The target is the PqqA binding protein from Alphaproteobacteria.

Target sequence: MTDILKINESIVPKFPKHVRFRFNKPRKEWVILAPERLVKMDPIAVEILQLVDGERTVKNIASELSEKFNAPLETILADVIEMLQDLSDKGFIEENG

Starting minibinder sequence: QKRLKKFEFKELFPKEDAKLIRKLFKEYYGIDNEEVYYYFILAVYQKLLERKEEKGEDYLSFNESELEEVVKEVFKNNGLSILFYLLLQ

Co-folded model of the target and the binder:
């Protein structure tokens, strides 16, 4: 039995202790830093990750983005879940208990 | 109206290159500090891009010898300044 995290609207995502989400000033781009990885984020992923604070639920994040971009909540929520699931599978996102 | 779609994440280093950079970082600094390391690897990335632009290449592809050369140069040029910056945090 494995305890693989399944991203859903109710969880509170956060960055693991050894993972950083940083603005790289010389390149003017956002990156995720991990012990053996440096990953460039596209602008849309940045919008989501800037709301990852260990306090907002996935639904809260999606609701804020839906209002900001005047887009359907259901569509935004699906995209947020998909992106956070991918990052969680890569070890860049975890649940805040 | 903006749609959120499939996302593109770009690994800026092959995993083996990132491992080599981390190994050399520990050898050069003699410490294992994540924040120093993270600033160091960003400086390495910047230097590699500068060399790529000088060569006119569109693709980040470096052999191990080239990568070691860049890492050594970054340490020589930035090693103390990175530590100094972090000590002021």
């Amino acid at each position: 039995m494995t305890d693989i995290l399944k991203i859903n609207e109710s969880i509170v995502p956060k960055f693991p202790k050894h993972v950083r989400f940083r603005f790289n000033k010389p390149r003017k781009e956002w990156v995720i830093l991990a012990p053996e990885r440096l990953v460039k984020m596209d602008p849309i992923a940045v919008e989501i990750l800037q709301l990852v604070d260990g306090e907002r639920t996935v639904k809260n994040i999606a609701s804020e983005l839906s209002e900001k971009f005047n887009a359907p909540l259901e569509t935004i929520l699906a995209d947020v879940i998909e992106m956070l699931q991918d990052l969680s599978d890569k070890g860049f996102i975890e649940e805040n208990g | 109206q903006k749609r959120l779609k499939k996302f593109e994440f770009k690994e800026l280093f092959p995993k083996e290159d990132a491992k080599l950079i981390r190994k050399l970082f520990k050898e050069y600094y003699g410490i294992d500090n994540e924040e120093v390391y993270y600033y160091f690897i960003l400086a390495v990335y910047q230097k590699l891009l500068e060399r790529k632009e000088e060569k006119g290449e569109d693709y980040l592809s470096f052999n191990e010898s080239e990568l070691e050369e860049v890492v050594k140069e970054v340490f020589k040029n930035n090693g103390l300044s990175i530590l100094f910056y972090l000590l002021l945090q």

All structures and binding outcomes described here are computational predictions, not measurements.

The first design introduces K5D into the starting sequence, which serves as the initial template, and ranks far worse. Binder Lys5 lies in the N-terminal loop and only grazes target Asp79, while the aspartate variant cannot be placed reliably on the target. Repulsion between the two acidic side chains is a possible cause, although so faint a contact hardly explains so large a loss. The template keeps Lys5.

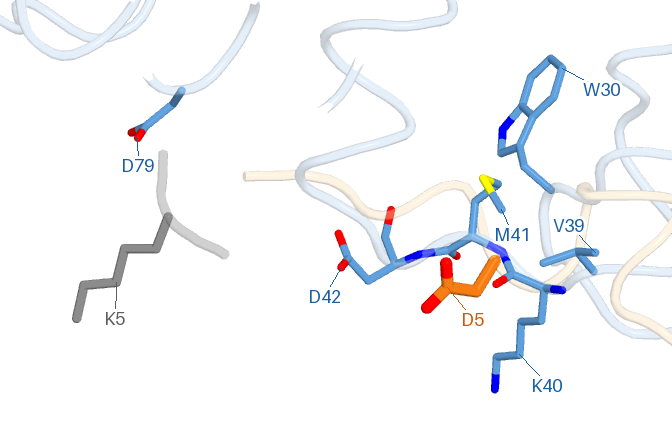
K5D overlaid on the template's pose near target Asp42 and Asp79, with the old side chain in gray, the new one in orange and target residues in blue. The close-ups each come from a single predicted structure, whose polar contacts are dashed; a bond that most other predictions lack is treated as absent in the text.

F7L, in the same loop, gives a large predicted loss. Binder Phe7 rests against target Ile44, Ala45, Ile48, Asp79 and Met83, a mostly nonpolar patch formed by helices. With leucine there, no dependable binding mode emerges. The smaller, branched side chain probably cannot cover this surface as the flat ring does, and the mutation is discarded.

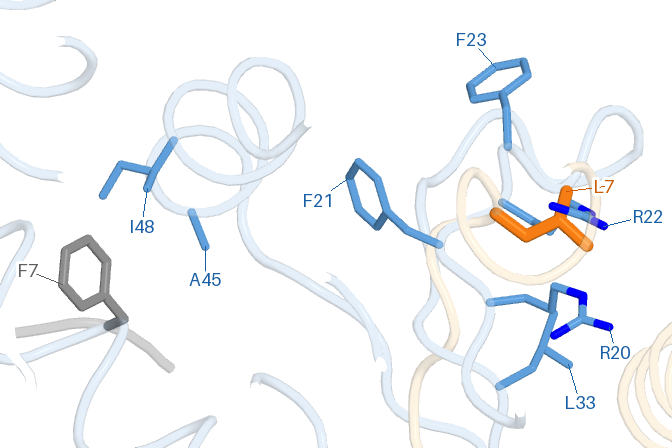
F7L superimposed on the template's pose, with target residues including Phe21, Phe23, Ala45 and Ile48.

The design carrying L12V is predicted to bind more tightly and becomes the template. At this loop position, valine and leucine both form a main-chain hydrogen bond with target Leu38 and lie against target Leu38 and Lys40. The differences appear nearby: binder Glu8 gains a backbone-to-backbone hydrogen bond with target Asp42, and binder Phe9 reaches target Val39. Valine favors extended conformations, so it may help the loop line up along the target's strand.

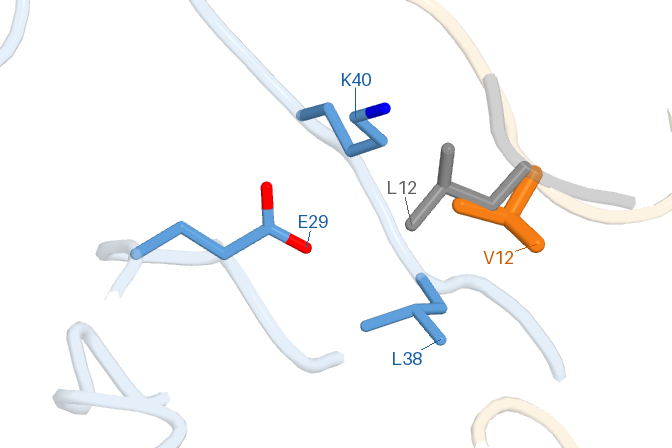
L12V beside target Glu29, Leu38 and Lys40.

E8G+K10T+Y39M ranks better, and all three mutations are carried forward. In the binder loop, Gly8 gives up the hydrogen bonds that Glu8 makes with target Asp42, whereas Thr10 keeps the backbone pairing of Lys10 with target Lys40. In the binder's second helix, Met39 only brushes target Arg22, on which Tyr39 rests in the template. Binder Phe7 now pairs with the backbone of target Asp42 and loses contact with target Ile48, and binder Tyr37 gains a hydrogen bond to the backbone of target Glu36. Removing like charges near target Asp42 and Lys40 could help, but the gain cannot be assigned to any single mutation.

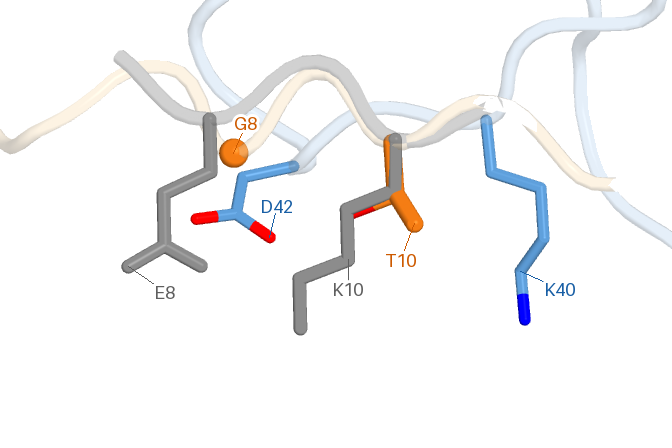
E8G and K10T with target Lys40 and Asp42.

With A18K, the binder is predicted to bind much more weakly. Ala18, in the binder's first helix, sits against target Glu36, and the lysine variant yields no trustworthy placement. A positive charge might seem a natural partner for that glutamate, but the result suggests that the helix comes too close to leave room for a long side chain. Alanine stays.

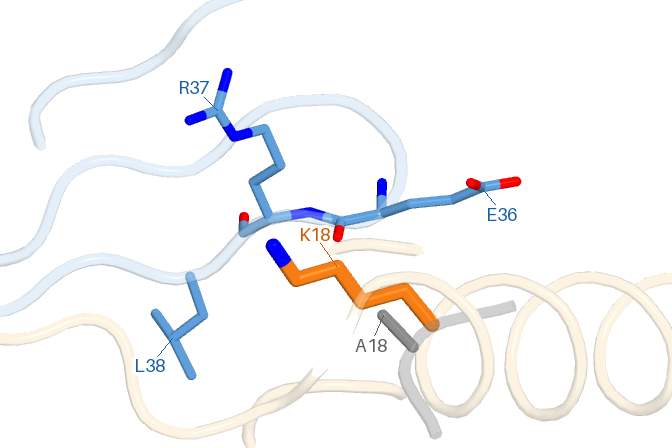
A18K overlaid on the template's pose beside target Glu36, Arg37 and Leu38.

E35Q produces a predicted loss and is not kept. Binder Glu35, in the second helix, forms a salt bridge with target Arg22, while glutamine makes only marginal contact with target Arg20 and Arg22. Because the two side chains are nearly the same size, the missing negative charge is the likely cause. A new contact between binder Phe9 and target Leu49 does not make up for it.

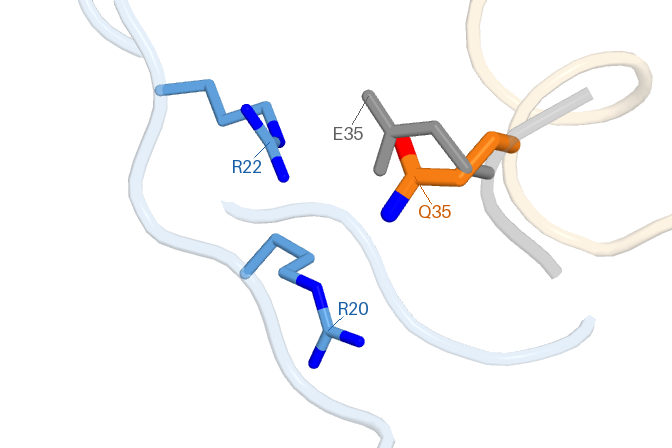
E35Q with target Arg20 and Arg22.

The A18Q design ranks far below the template. The contact between binder Ala18 and target Glu36 gives way to a complex with no well-defined arrangement. Since neutral glutamine and charged lysine both bring large predicted losses, bulk is a more plausible explanation than charge. The template retains Ala18.

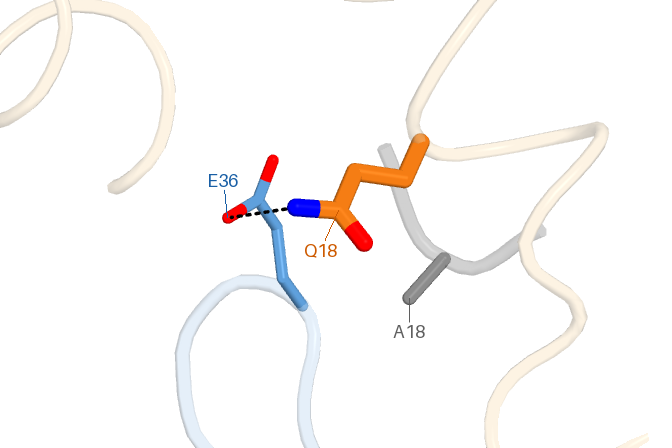
A18Q next to target Glu36.

F7L, now made on the template containing Gly8, Thr10, Val12 and Met39, ranks worse. Here binder Phe7 pairs with the backbone of target Asp42 and contacts target Ala45, Asp79, Glu82 and Met83. Leu7 loses that packing and merely skims Asp42, whose backbone pairing shifts to binder Gly8. Binder Tyr37 also loses its hydrogen bond to target Glu36. Leucine is thus disfavored in both backgrounds, consistent with a need for the larger aromatic ring, and Phe7 remains.

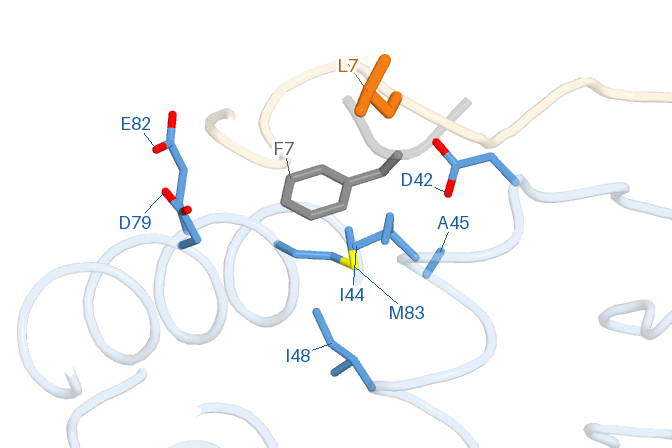
F7L among target Asp42, Ile44, Ala45, Ile48, Asp79, Glu82 and Met83.

The reversion V12L is predicted to bind more weakly, so valine is retained. Direct contacts with target Leu38 and Lys40 are again the same for both residues. However, binder Phe9 loses target Val39, binder Tyr37 loses its bond to target Glu36, and the pairing with target Asp42 moves from binder Phe7 to Gly8. Binder Lys19 gains contact with target Glu36. The Phe9 contact accompanies valine in both directions of the swap, supporting the idea that position 12 acts by setting the shape of the surrounding loop.

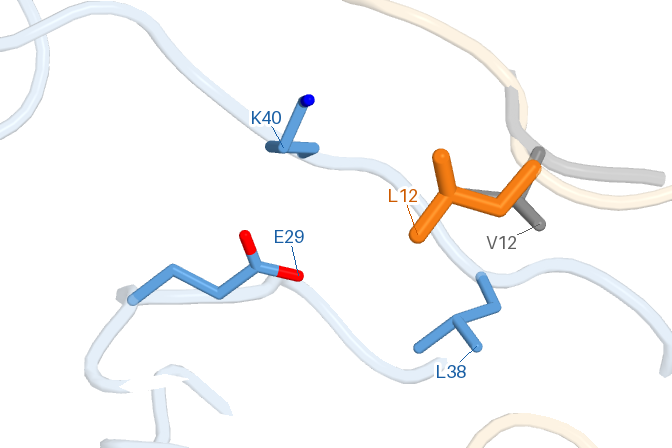
V12L alongside target Glu29, Leu38 and Lys40.

L49D leaves the ranking essentially unchanged and is not adopted. Binder Leu49, in the second helix, lies against target Arg27. Aspartate preserves that contact and adds a salt bridge, and binder Tyr45 gains both packing and a hydrogen bond with the same arginine. These additions bring no net predicted benefit, perhaps because the cost of stripping water from the charged groups offsets their attraction.

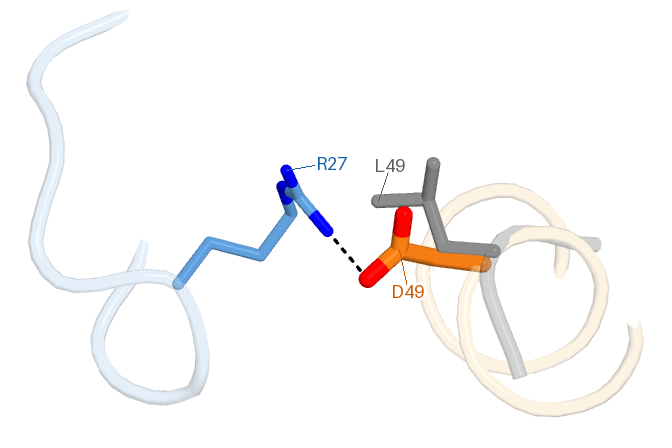
L49D beside target Arg27.

At the same position, L49M gives a predicted gain and enters the template. Methionine contacts target Arg27 as leucine does, and binder Tyr45 now also leans on that arginine. The Tyr45 contact appears with aspartate too, so it is unlikely to account for the gain alone. A flexible, nonpolar methionine may fit along the arginine's hydrocarbon stem better than either alternative, though the contacts do not establish this.

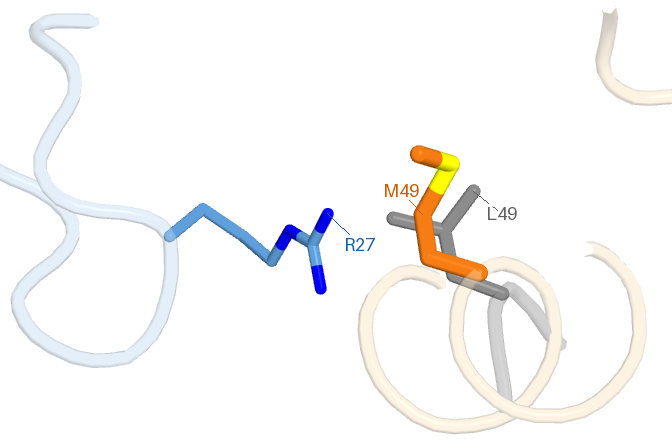
L49M beside target Arg27.

K5D, applied to the Met49 template, ranks about the same. Binder Lys5 has no persistent target contact in this background. Asp5 comes close to the like charge of target Asp86, while binder Glu35 gains a salt bridge with target Arg20. The contrast with the large loss in the starting sequence shows that a mutation's predicted effect can depend on the rest of the binder. Lys5 is kept.

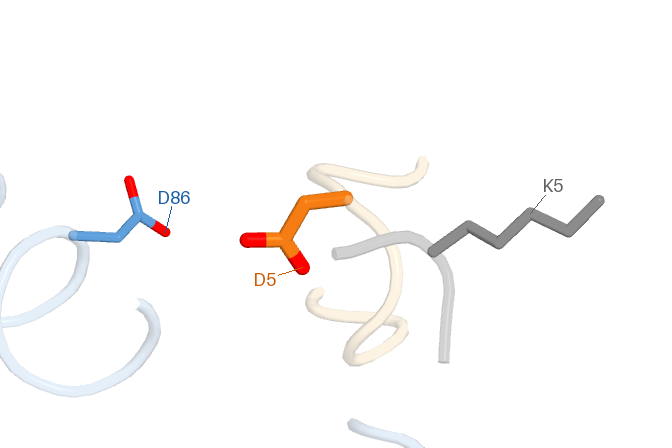
K5D near target Asp86.

The E11Q design is predicted to bind more weakly than the template and is set aside. Binder Glu11, in the loop, forms a salt bridge with target Arg37 and packs against target Val39. Glutamine loses the bridge and makes only glancing contact with target Leu38 and Val39. The backbone pairing with target Asp42 also slips from binder Phe7 to Gly8. The charge pair therefore appears to help hold the loop against the target's strand.

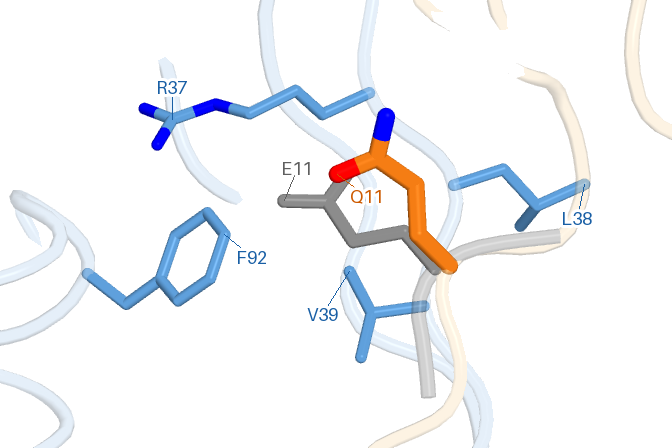
E11Q with target Arg37, Leu38, Val39 and Phe92.

K19P results in a large predicted loss. Binder Lys19, in the first helix, scarcely reaches target Glu36, whereas proline sits against it, so the contacts alone do not explain the outcome. Proline lacks the amide hydrogen used in helical hydrogen bonding and restricts the backbone, and it may distort the helix beside the closely fitted binder Ala18. The template keeps Lys19.

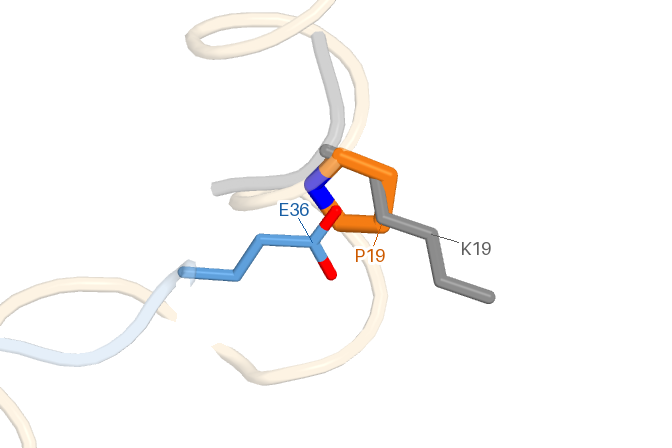
K19P next to target Glu36.

For Y38F, predicted binding is about level with the template. Binder Tyr38, in the second helix, hydrogen-bonds to the backbone of target His18 and lays its ring against target Arg20, Leu33 and Ala34. Phenylalanine lacks the hydroxyl and loses the hydrogen bond but preserves the packing. The ring therefore seems to supply most of this position's contribution. The mutation is not carried forward.

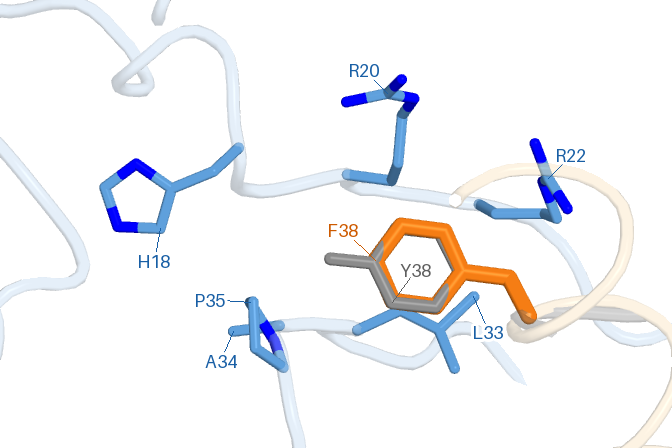
Y38F among target His18, Arg20, Arg22, Leu33, Ala34 and Pro35.

E11I ranks far worse and is dropped. Isoleucine cannot reproduce the salt bridge from binder Glu11 to target Arg37, and the variant has no reliably modelled position on the target. A nonpolar residue might suit the neighboring target Val39, yet both uncharged replacements lose ground, which points to a need for the acid. The larger loss with isoleucine may reflect its branched shape or its lack of any polar group.

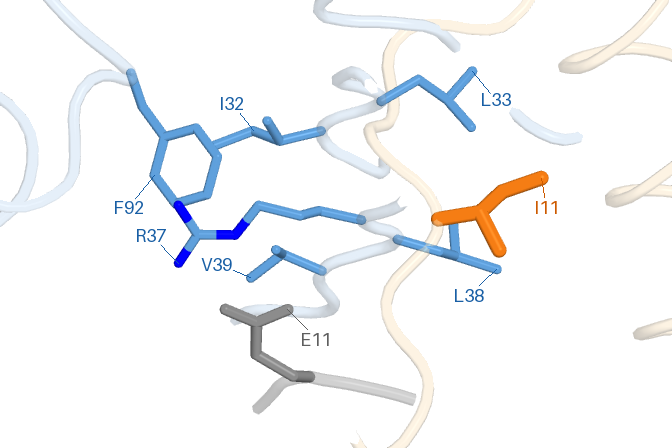
E11I superimposed on the template's pose, with target residues including Arg37, Leu38, Val39 and Phe92.

K6R makes no appreciable difference to the ranking, and the template is unchanged. Binder Lys6, in the loop, forms a salt bridge with target Asp79. Arginine keeps the charge but not the bridge, and only lightly touches target Asp42 and Ile44. Binder Leu4 meanwhile gains contact with target Asp79, so the bridge may be either dispensable or offset by this packing.

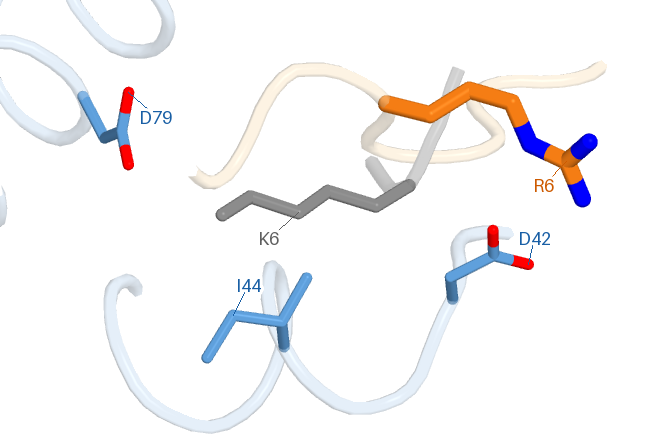
K6R with target Asp42, Ile44 and Asp79.

The best design overall carries E8G+K10T+L12V+Y39M+L49M. It ranks far better than the starting sequence, and its interface is predicted with confidence.

Final sequence: QKRLKKFGFTEVFPKEDAKLIRKLFKEYYGIDNEEVYYMFILAVYQKLMERKEEKGEDYLSFNESELEEVVKEVFKNNGLSILFYLLLQ

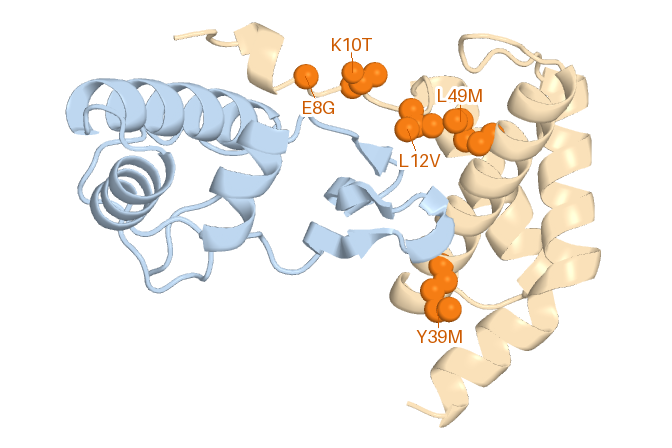
The final complex, with the target in pale blue, the binder in pale orange and side chains that differ from the start as orange spheres.

The predictions favor a binder whose N-terminal loop runs along the target backbone, with binder Phe7, Thr10 and Val12 hydrogen-bonding to target Asp42, Lys40 and Leu38, respectively. Position 7 prefers phenylalanine to leucine for packing near target Met83. Position 11 favors an acid facing target Arg37, and position 12 prefers the β-branched valine to leucine. Binder Phe9 covers target Val39, Met41, Ala45, Met83 and Leu87 and looks like a hydrophobic anchor, although no mutation tests it. Binder Gly8, Thr10 and Met39 are supported only as a set.

In the binder's helices, the predictions favor a small residue at position 18 against target Glu36, an acid at 35 opposite target Arg22, and methionine at 49 along target Arg27. Either tyrosine or phenylalanine serves at 38, over target Arg20, Leu33 and Ala34. Other modelled contacts remain untested, including those of binder Glu34 with target His18 and Arg20, and of binder Phe13, Leu42 and Tyr45 around target Leu38.

The changes to avoid, according to the predictions, are long side chains at binder position 18, proline at 19, loss of the ring at 7, and removal of the negative charge at 11 or 35. Aspartate at 5 is neutral at best and strongly unfavorable in the starting background. Polar contacts need to be judged site by site: the acids facing target Arg37 and Arg22 appear to matter, whereas adding a salt bridge at binder position 49, losing the one at 6 or removing the hydroxyl at 38 leaves predicted binding about the same.